# Editing a minibinder against a GIY-YIG nuclease family protein

The target, a GIY-YIG nuclease family protein: MTIAIGRWQFEGPYSHTSNLDNRSGVYAILDGRVDGMYWMIDIGESATVRARIENHDRANCWVRNQQGTLAVAVLYTPRFQQAGRRTIEQEIRSMYPLACGIR

The starting binder, 82 residues long: MRREAREFARRFIELARRRDEEGIRRLLAEYESRLGPRFVPAVVREMKRELRRAGYREYRRIILEFLELLGTVPANEEEFFQ

Modelled complex:
Amino acid sequence: MTIAIGRWQFEGPYSHTSNLDNRSGVYAILDGRVDGMYWMIDIGESATVRARIENHDRANCWVRNQQGTLAVAVLYTPRFQQAGRRTIEQEIRSMYPLACGIR
Amino acid sequence: MRREAREFARRFIELARRRDEEGIRRLLAEYESRLGPRFVPAVVREMKRELRRAGYREYRRIILEFLELLGTVPANEEEFFQ
């Protein structure tokens, strides 16, 4: 299953981190509501996405901004280093208003 | 709610057809406190209704632009635009 975020097809969304591989990727934190849409909460990147999400310093922000069920979608990037992952992350941040991760 | 959502939908569609980005930003700012989980789906329903009735060919683009500006994505695009 995939979901289009920006110009990319992300895998998921998943409601449980057990569905994630611990690989290089860009991840989106989404709020699943009963309206047929996912609402974007956060976006990030990691060389080890599952571990990052399971131990995330912004998890309280995610909970604070959810109204339905939290979910995660992931774009695995096996050939990217951090700079490539950050480029994707920043493009998505420029397209969507996100409540979490803004400094 | 439905009358207000239809008014928003018509205003947004007109601005989007003209690619009036500043007008769209002003409209979103005007409705900021009302753009929540009940109102947004109502607006989408009214947009679909208005655009289908008019036979407008940029139907999908306009609705996706609205969703993107609100930080949302369709769960499944095919089902969403049925």
């Amino acid at each position: 299953m995939t979901i289009a975020i920006g110009r990319w097809q992300f895998e998921g969304p998943y409601s449980h981190t057990s569905n994630l591989d611990n690989r290089s990727g860009v991840y989106a934190i989404l709020d699943g509501r009963v309206d047929g849409m996912y609402w974007m909460i956060d976006i990030g990147e990691s060389a080890t996405v599952r571990a990052r999400i399971e131990n995330h310093d912004r998890a309280n922000c995610w909970v604070r901004n959810q109204q339905g069920t939290l979910a995660v979608a992931v774009l695995y990037t096996p050939r990217f280093q951090q700079a490539g992952r950050r480029t994707i992350e920043q493009e998505i941040r420029s397209m969507y208003p996100l409540a979490c991760g803004i400094r | 709610m439905r009358r207000e959502a239809r008014e928003f939908a018509r205003r947004f569609i007109e601005l989007a057809r003209r690619r009036d980005e500043e007008g769209i930003r002003r409209l979103l700012a005007e409705y900021e406190s009302r753009l929540g989980p009940r109102f947004v789906p109502a607006v989408v329903r009214e947009m679909k209704r208005e655009l289908r009735r008019a036979g407008y060919r940029e139907y999908r683009r306009i609705i996706l632009e609205f969703l993107e500006l609100l930080g949302t994505v369709p769960a499944n695009e095919e089902e969403f635009f049925q």

The site centres on a target strand running from M37 to M40. A short binder strand and its flanking loops lie alongside it, with binder G71, V73 and A75 forming backbone hydrogen bonds to target M40, Y38 and G36, respectively. Around this pairing, binder side chains meet a largely hydrophobic surface that includes target I3, M37, Y38, W39 and Y96.

All structures and effects on binding described here are computational predictions, not laboratory measurements. Each variant is made from the running best and compared with it.

## Target M37 and the periphery

The first variant is F80Y, in the binder's last helix, where F80 rests against target M37. The edit is predicted to be deleterious, so the starting design remains the running best. Y80 still touches M37, and the contacts do not explain the loss. The added hydroxyl may be poorly suited to a nonpolar setting.

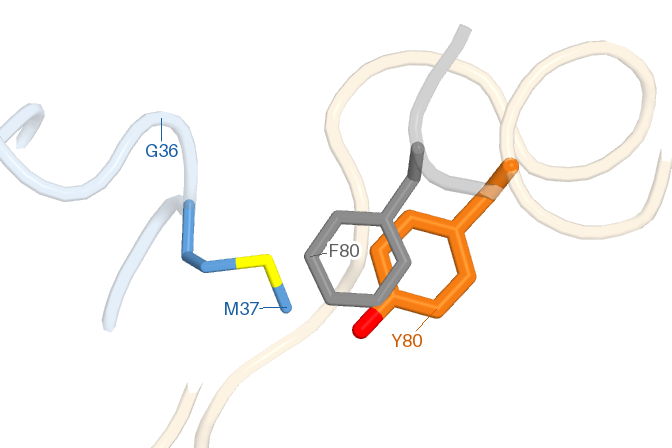
F80Y beside target G36 and M37, with the old side chain in gray, the new one in orange and target residues in blue. Here and below, any dashes link polar atoms that lie close in one sampled model; the description keeps to bonds found in a majority of the models.

R57E reverses a charge in the binder's fourth helix, where R57 has no lasting contact with the target. The modelled interface improves, and the edit is carried forward. E57 makes no steady contact either, although binder F80 now also touches target G36. An indirect effect on the binder's charge balance or positioning is possible, but the contacts leave the cause open.

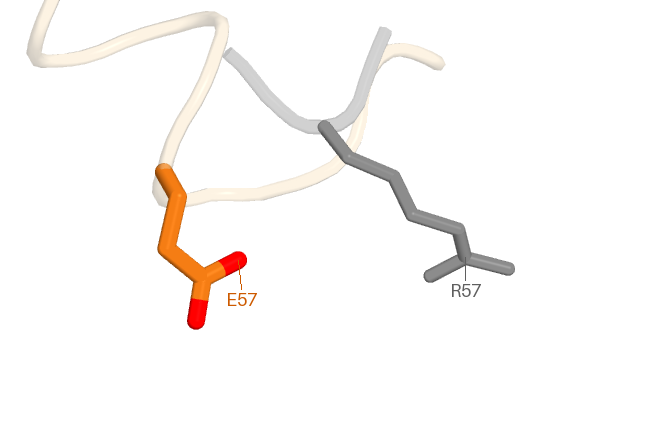
R57E, with the old binder laid onto the new pose and no target residue near enough to draw.

F80Q puts a polar amide in place of the ring that now lies against target G36 and M37. The result is a large predicted loss, and F80 stays. The variant cannot be placed on the target with confidence. Glutamine probably fails to supply the broad nonpolar face that suits a methionine neighbour.

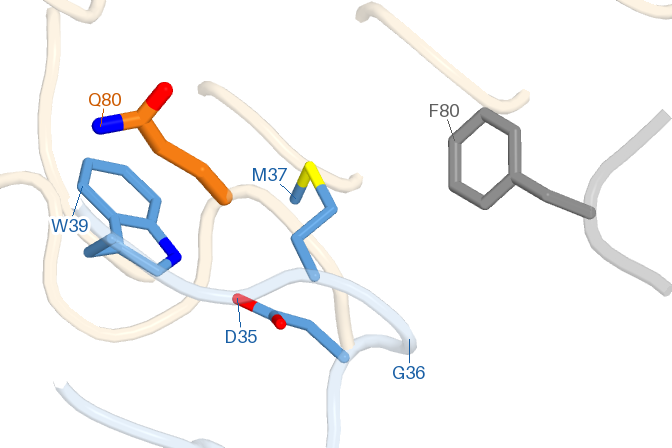
F80Q laid onto the earlier design's pose, with target D35, G36, M37 and W39.

G36I changes the binder's own G36, a loop residue that only grazes target W39. This edit is predicted to be neutral and is not kept. I36 finds no steady partner on the target, which suggests that its added hydrophobic surface goes unused.

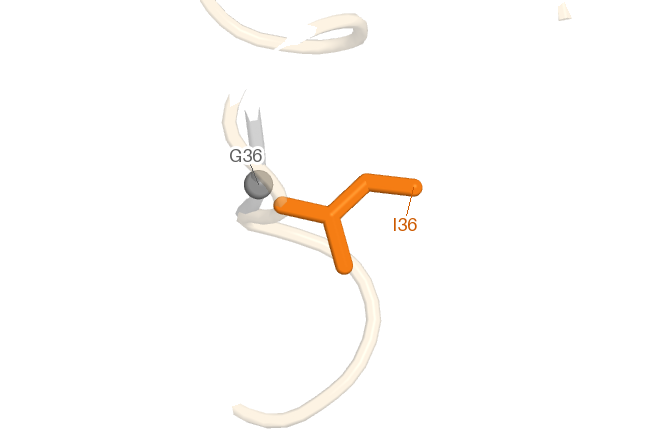
G36I in the binder, with no target residue near enough to draw.

## The paired strand and its flanks

Binder V73 sits in the strand, where it hydrogen-bonds to the backbone of target Y38 and nestles among target I3, Y38 and Y96. V73I enlarges it by one carbon. The modelled interaction gets much weaker, and valine is retained. No reliable bound arrangement emerges. Since both residues are hydrophobic and branched, size is the likely problem: valine may already fill the available space.

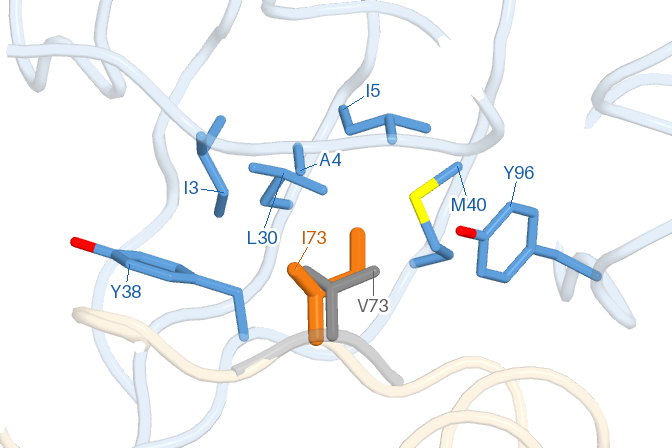
V73I among target residues including I3, Y38, M40 and Y96.

Just past the strand, binder A75 bonds to the backbone of target G36 and touches target Y38. A75R gives it a long, charged side chain. The modelled interface deteriorates sharply, so the edit is dropped. R75 keeps the backbone bond, adds a hydrogen bond to the backbone of target R33 and contacts target G32, G36, M37 and Y38, while binder F80 loses its contact with target G36. More contacts need not mean a better fit, and accommodating arginine's bulk may cost more than they return.

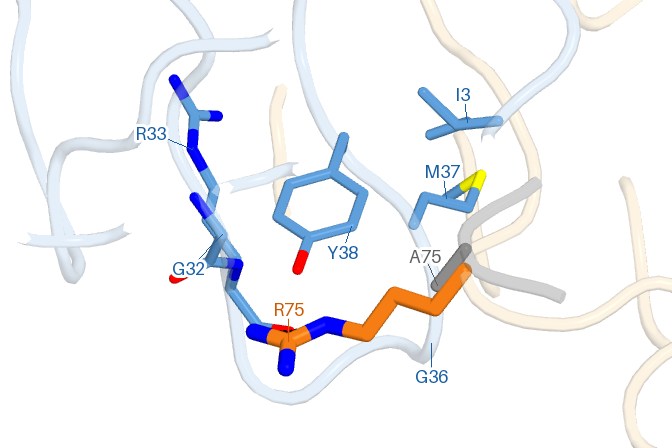
A75R with target I3, G32, R33, G36, M37 and Y38.

E68R swaps the charge of a residue in the binder's fourth helix that leans on target Y96. The prediction is essentially unchanged, and the running best keeps E68. R68 still meets Y96, and it also touches target M95 and hydrogen-bonds to its backbone. Either charge seems acceptable here, perhaps because both side chains have a nonpolar stem to lay against the ring.

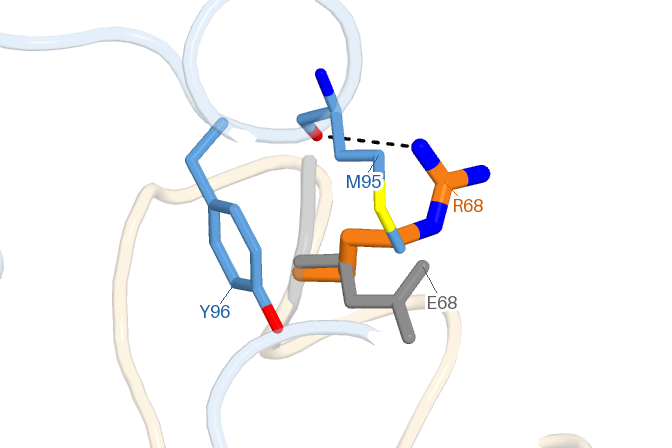
E68R beside target M95 and Y96.

P74D edits a proline in the binder strand that makes only glancing contact with target I3, G36 and M37. It is predicted to be strongly deleterious and is discarded. The variant's position on the target is uncertain, leaving no new contacts to interpret. Proline restricts the backbone, so it may hold binder V73 and A75 in the shape their hydrogen bonds need.

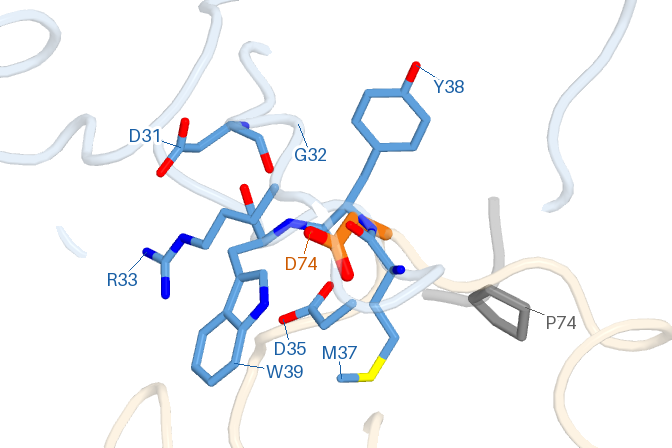
P74D laid onto the earlier design's pose, with target residues including R33, D35, M37, Y38 and W39.

At the start of the strand, binder T72 lies against target M37 and W39. T72H replaces it with an imidazole ring. A large predicted loss follows, and the running best is unchanged. The model finds no convincing way to seat this variant. Histidine is bulkier than threonine and lacks the branching near the backbone that favors a strand, and either difference could matter.

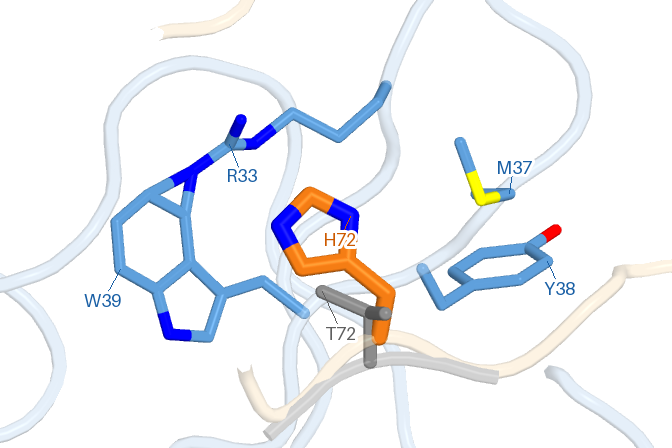
T72H with target R33, M37, Y38 and W39.

F80V exchanges the binder ring beside target G36 and M37 for a small hydrophobic side chain. The modelled interaction becomes far weaker, so F80 is again retained. No trustworthy complex is predicted. Taken with tyrosine and glutamine, this suggests that hydrophobicity alone is insufficient and that the position prefers a large, nonpolar ring.

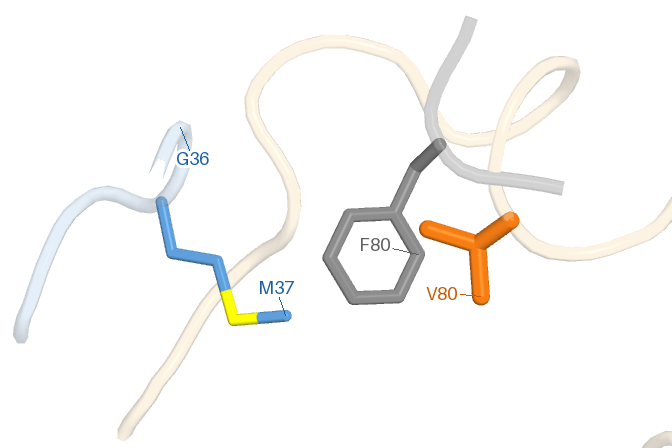
F80V beside target G36 and M37.

## The loop beside target M40 and the surrounding helices

Binder G71 leads into the strand and forms a backbone hydrogen bond with target M40. G71A adds a methyl group. The edit is predicted to be beneficial and joins R57E in the running best. A71 keeps the bond and now touches target P97, while binder A75 gains packing against target G36. Binder P37, P41 and F80 lose their contacts with target Q67, D35 and G36, respectively. The methyl may fill a small gap by P97 or steady the loop, though the wider shifts make the cause hard to isolate.

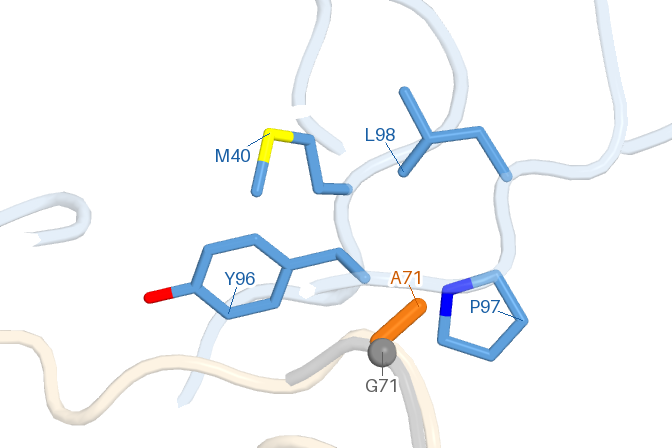
G71A with target M40, Y96, P97 and L98.

L64K places a charge in the binder's fourth helix, at a leucine with no consistent target contact. The modelled interaction gets stronger, making R57E+L64K+G71A the running best. K64 merely brushes target G6. Meanwhile, binder T72 loses its packing against target M37, and binder V73 loses its packing against target Y38 and Y96. These contacts do not account for the gain. Lysine may simply suit a partly exposed position better than leucine.

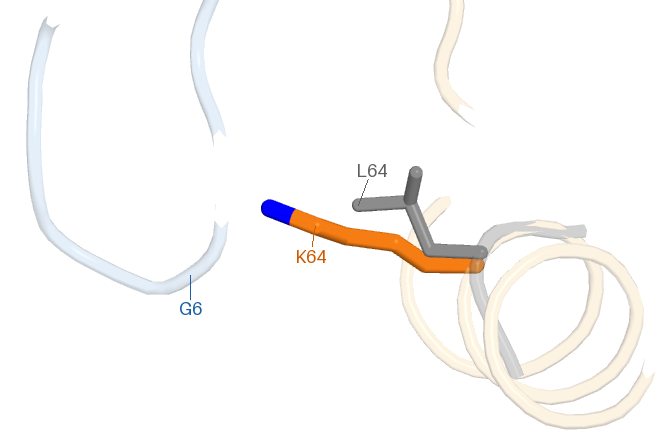
L64K near target G6.

E14A removes a charge from the binder's first helix, where E14 does not engage the target in any steady way. The modelled interface is about as good as before, and the edit is left behind. A14 likewise has no regular partner, consistent with a position that matters little to the interface.

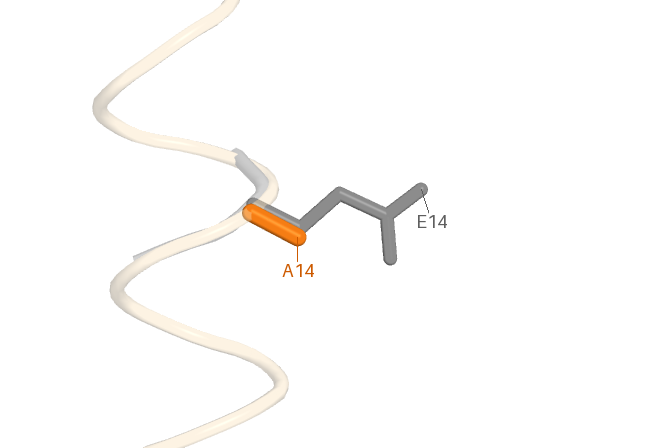
E14A, with no target residue near enough to draw.

## Along target G36 to W39

Binder A75 now touches target G36 and Y38 while keeping its backbone bond to G36. A75H introduces a ring there. The edit is predicted to be highly deleterious, and alanine stays. This variant has no well-defined placement on the target. As with arginine, the side chain is probably too large for a spot where the two backbones come close.

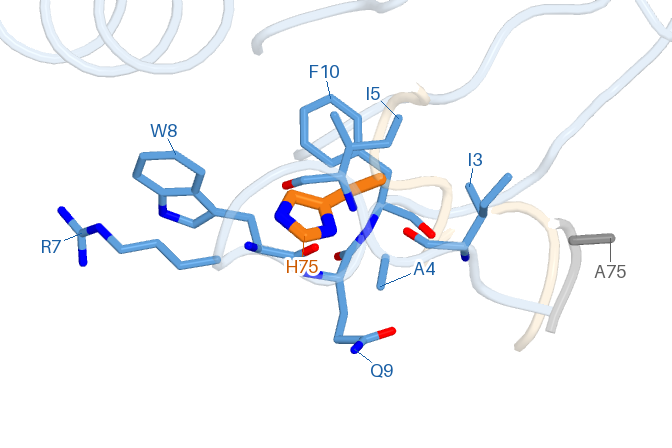
A75H laid onto the earlier design's pose, with target residues including I3, A4, I5 and W8.

A75Y puts a larger aromatic group at the same binder position, next to target G36 and Y38. The modelled interface deteriorates severely, leaving the running best as it is. Again the binder cannot be positioned reliably. Arginine, histidine and tyrosine differ in chemistry but all far exceed alanine in size, which points to crowding as their shared problem.

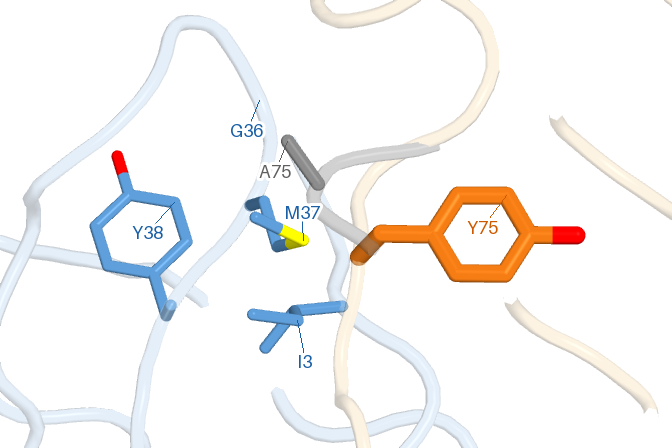
A75Y with target I3, G36, M37 and Y38.

In the running best, binder T72 rests on target W39 alone. T72V replaces its hydroxyl with a methyl while preserving its branched shape. This brings a predicted gain, and the edit is kept. V72 contacts both target M37 and W39. Valine likely matches these nonpolar neighbours better than threonine does, while favoring the strand and avoiding the bulk of histidine.

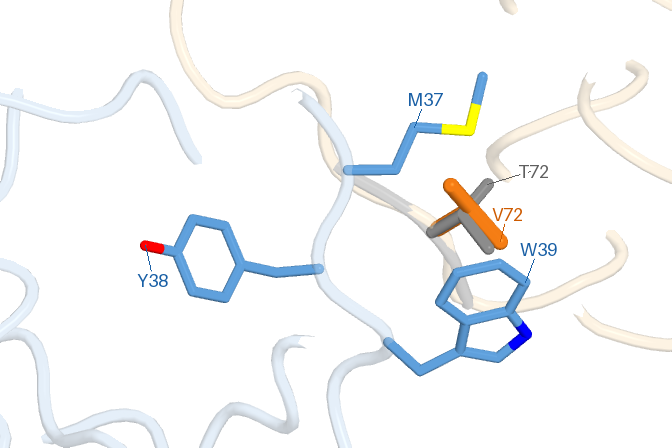
T72V with target M37, Y38 and W39.

P74R substitutes arginine for the binder's strand proline, which at this stage lightly touches target I3 and G36. The modelled interaction weakens greatly, so proline remains. The prediction settles on no dependable binding arrangement. Because opposite charges both fare badly here, losing proline's backbone constraint is a plausible common cause, although the position may also reject charge of either sign.

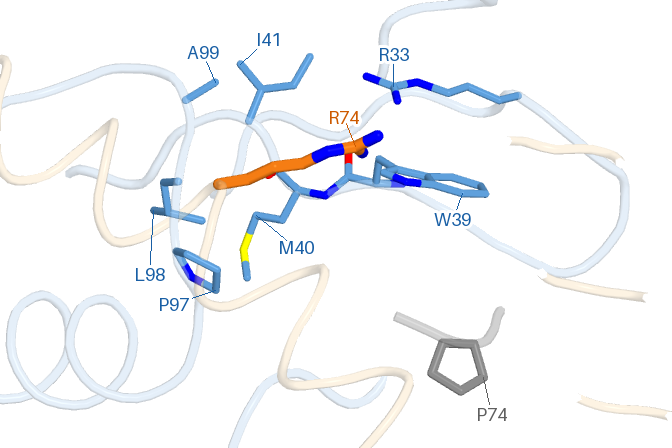
P74R laid onto the earlier design's pose, with target residues including R33, W39, M40 and P97.

## The interface as a whole

The best design overall carries R57E+L64K+G71A+T72V: MRREAREFARRFIELARRRDEEGIRRLLAEYESRLGPRFVPAVVREMKRELRRAGYEEYRRIIKEFLELLAVVPANEEEFFQ

It shows a large predicted gain over the starting design, and its interface is modelled with confidence. Binder A71, V73 and A75 hold the backbone bonds to target M40, Y38 and G36, and the V73 side chain lies against target I3, M40 and Y96. Binder P41, V44, V72 and F80 gather around target M37, while binder V40 and V72 meet target W39. Farther out, binder P37, E68 and E77 touch target R33, Y96 and A4, respectively.

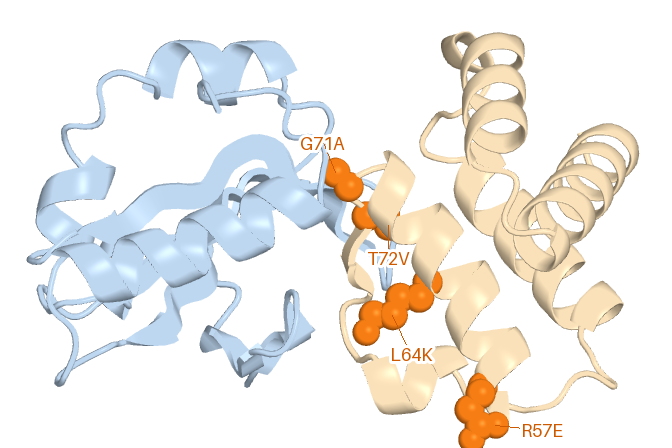
The final complex, with the target in pale blue, the binder in pale orange and the side chains that differ from the start as orange spheres.

For this target, the predictions favor a binder that pairs its backbone with target G36 to M40 and lines that pairing with compact, nonpolar side chains. Binder positions 71 to 75 carry this core: alanine at 71 beside target P97, valine at 72 against target M37 and W39, valine at 73, proline at 74 and alanine at 75. At binder position 80, phenylalanine is preferred against target M37 over tyrosine, and far more so over glutamine or valine.

Outside the core, the predictions accept either glutamate or arginine at binder position 68, and favor glutamate at 57 and lysine at 64 for reasons the contacts do not reveal. They argue against bulky residues at 72 or 75, against even the step up to isoleucine at 73, and against trading the proline at 74 for a charged residue.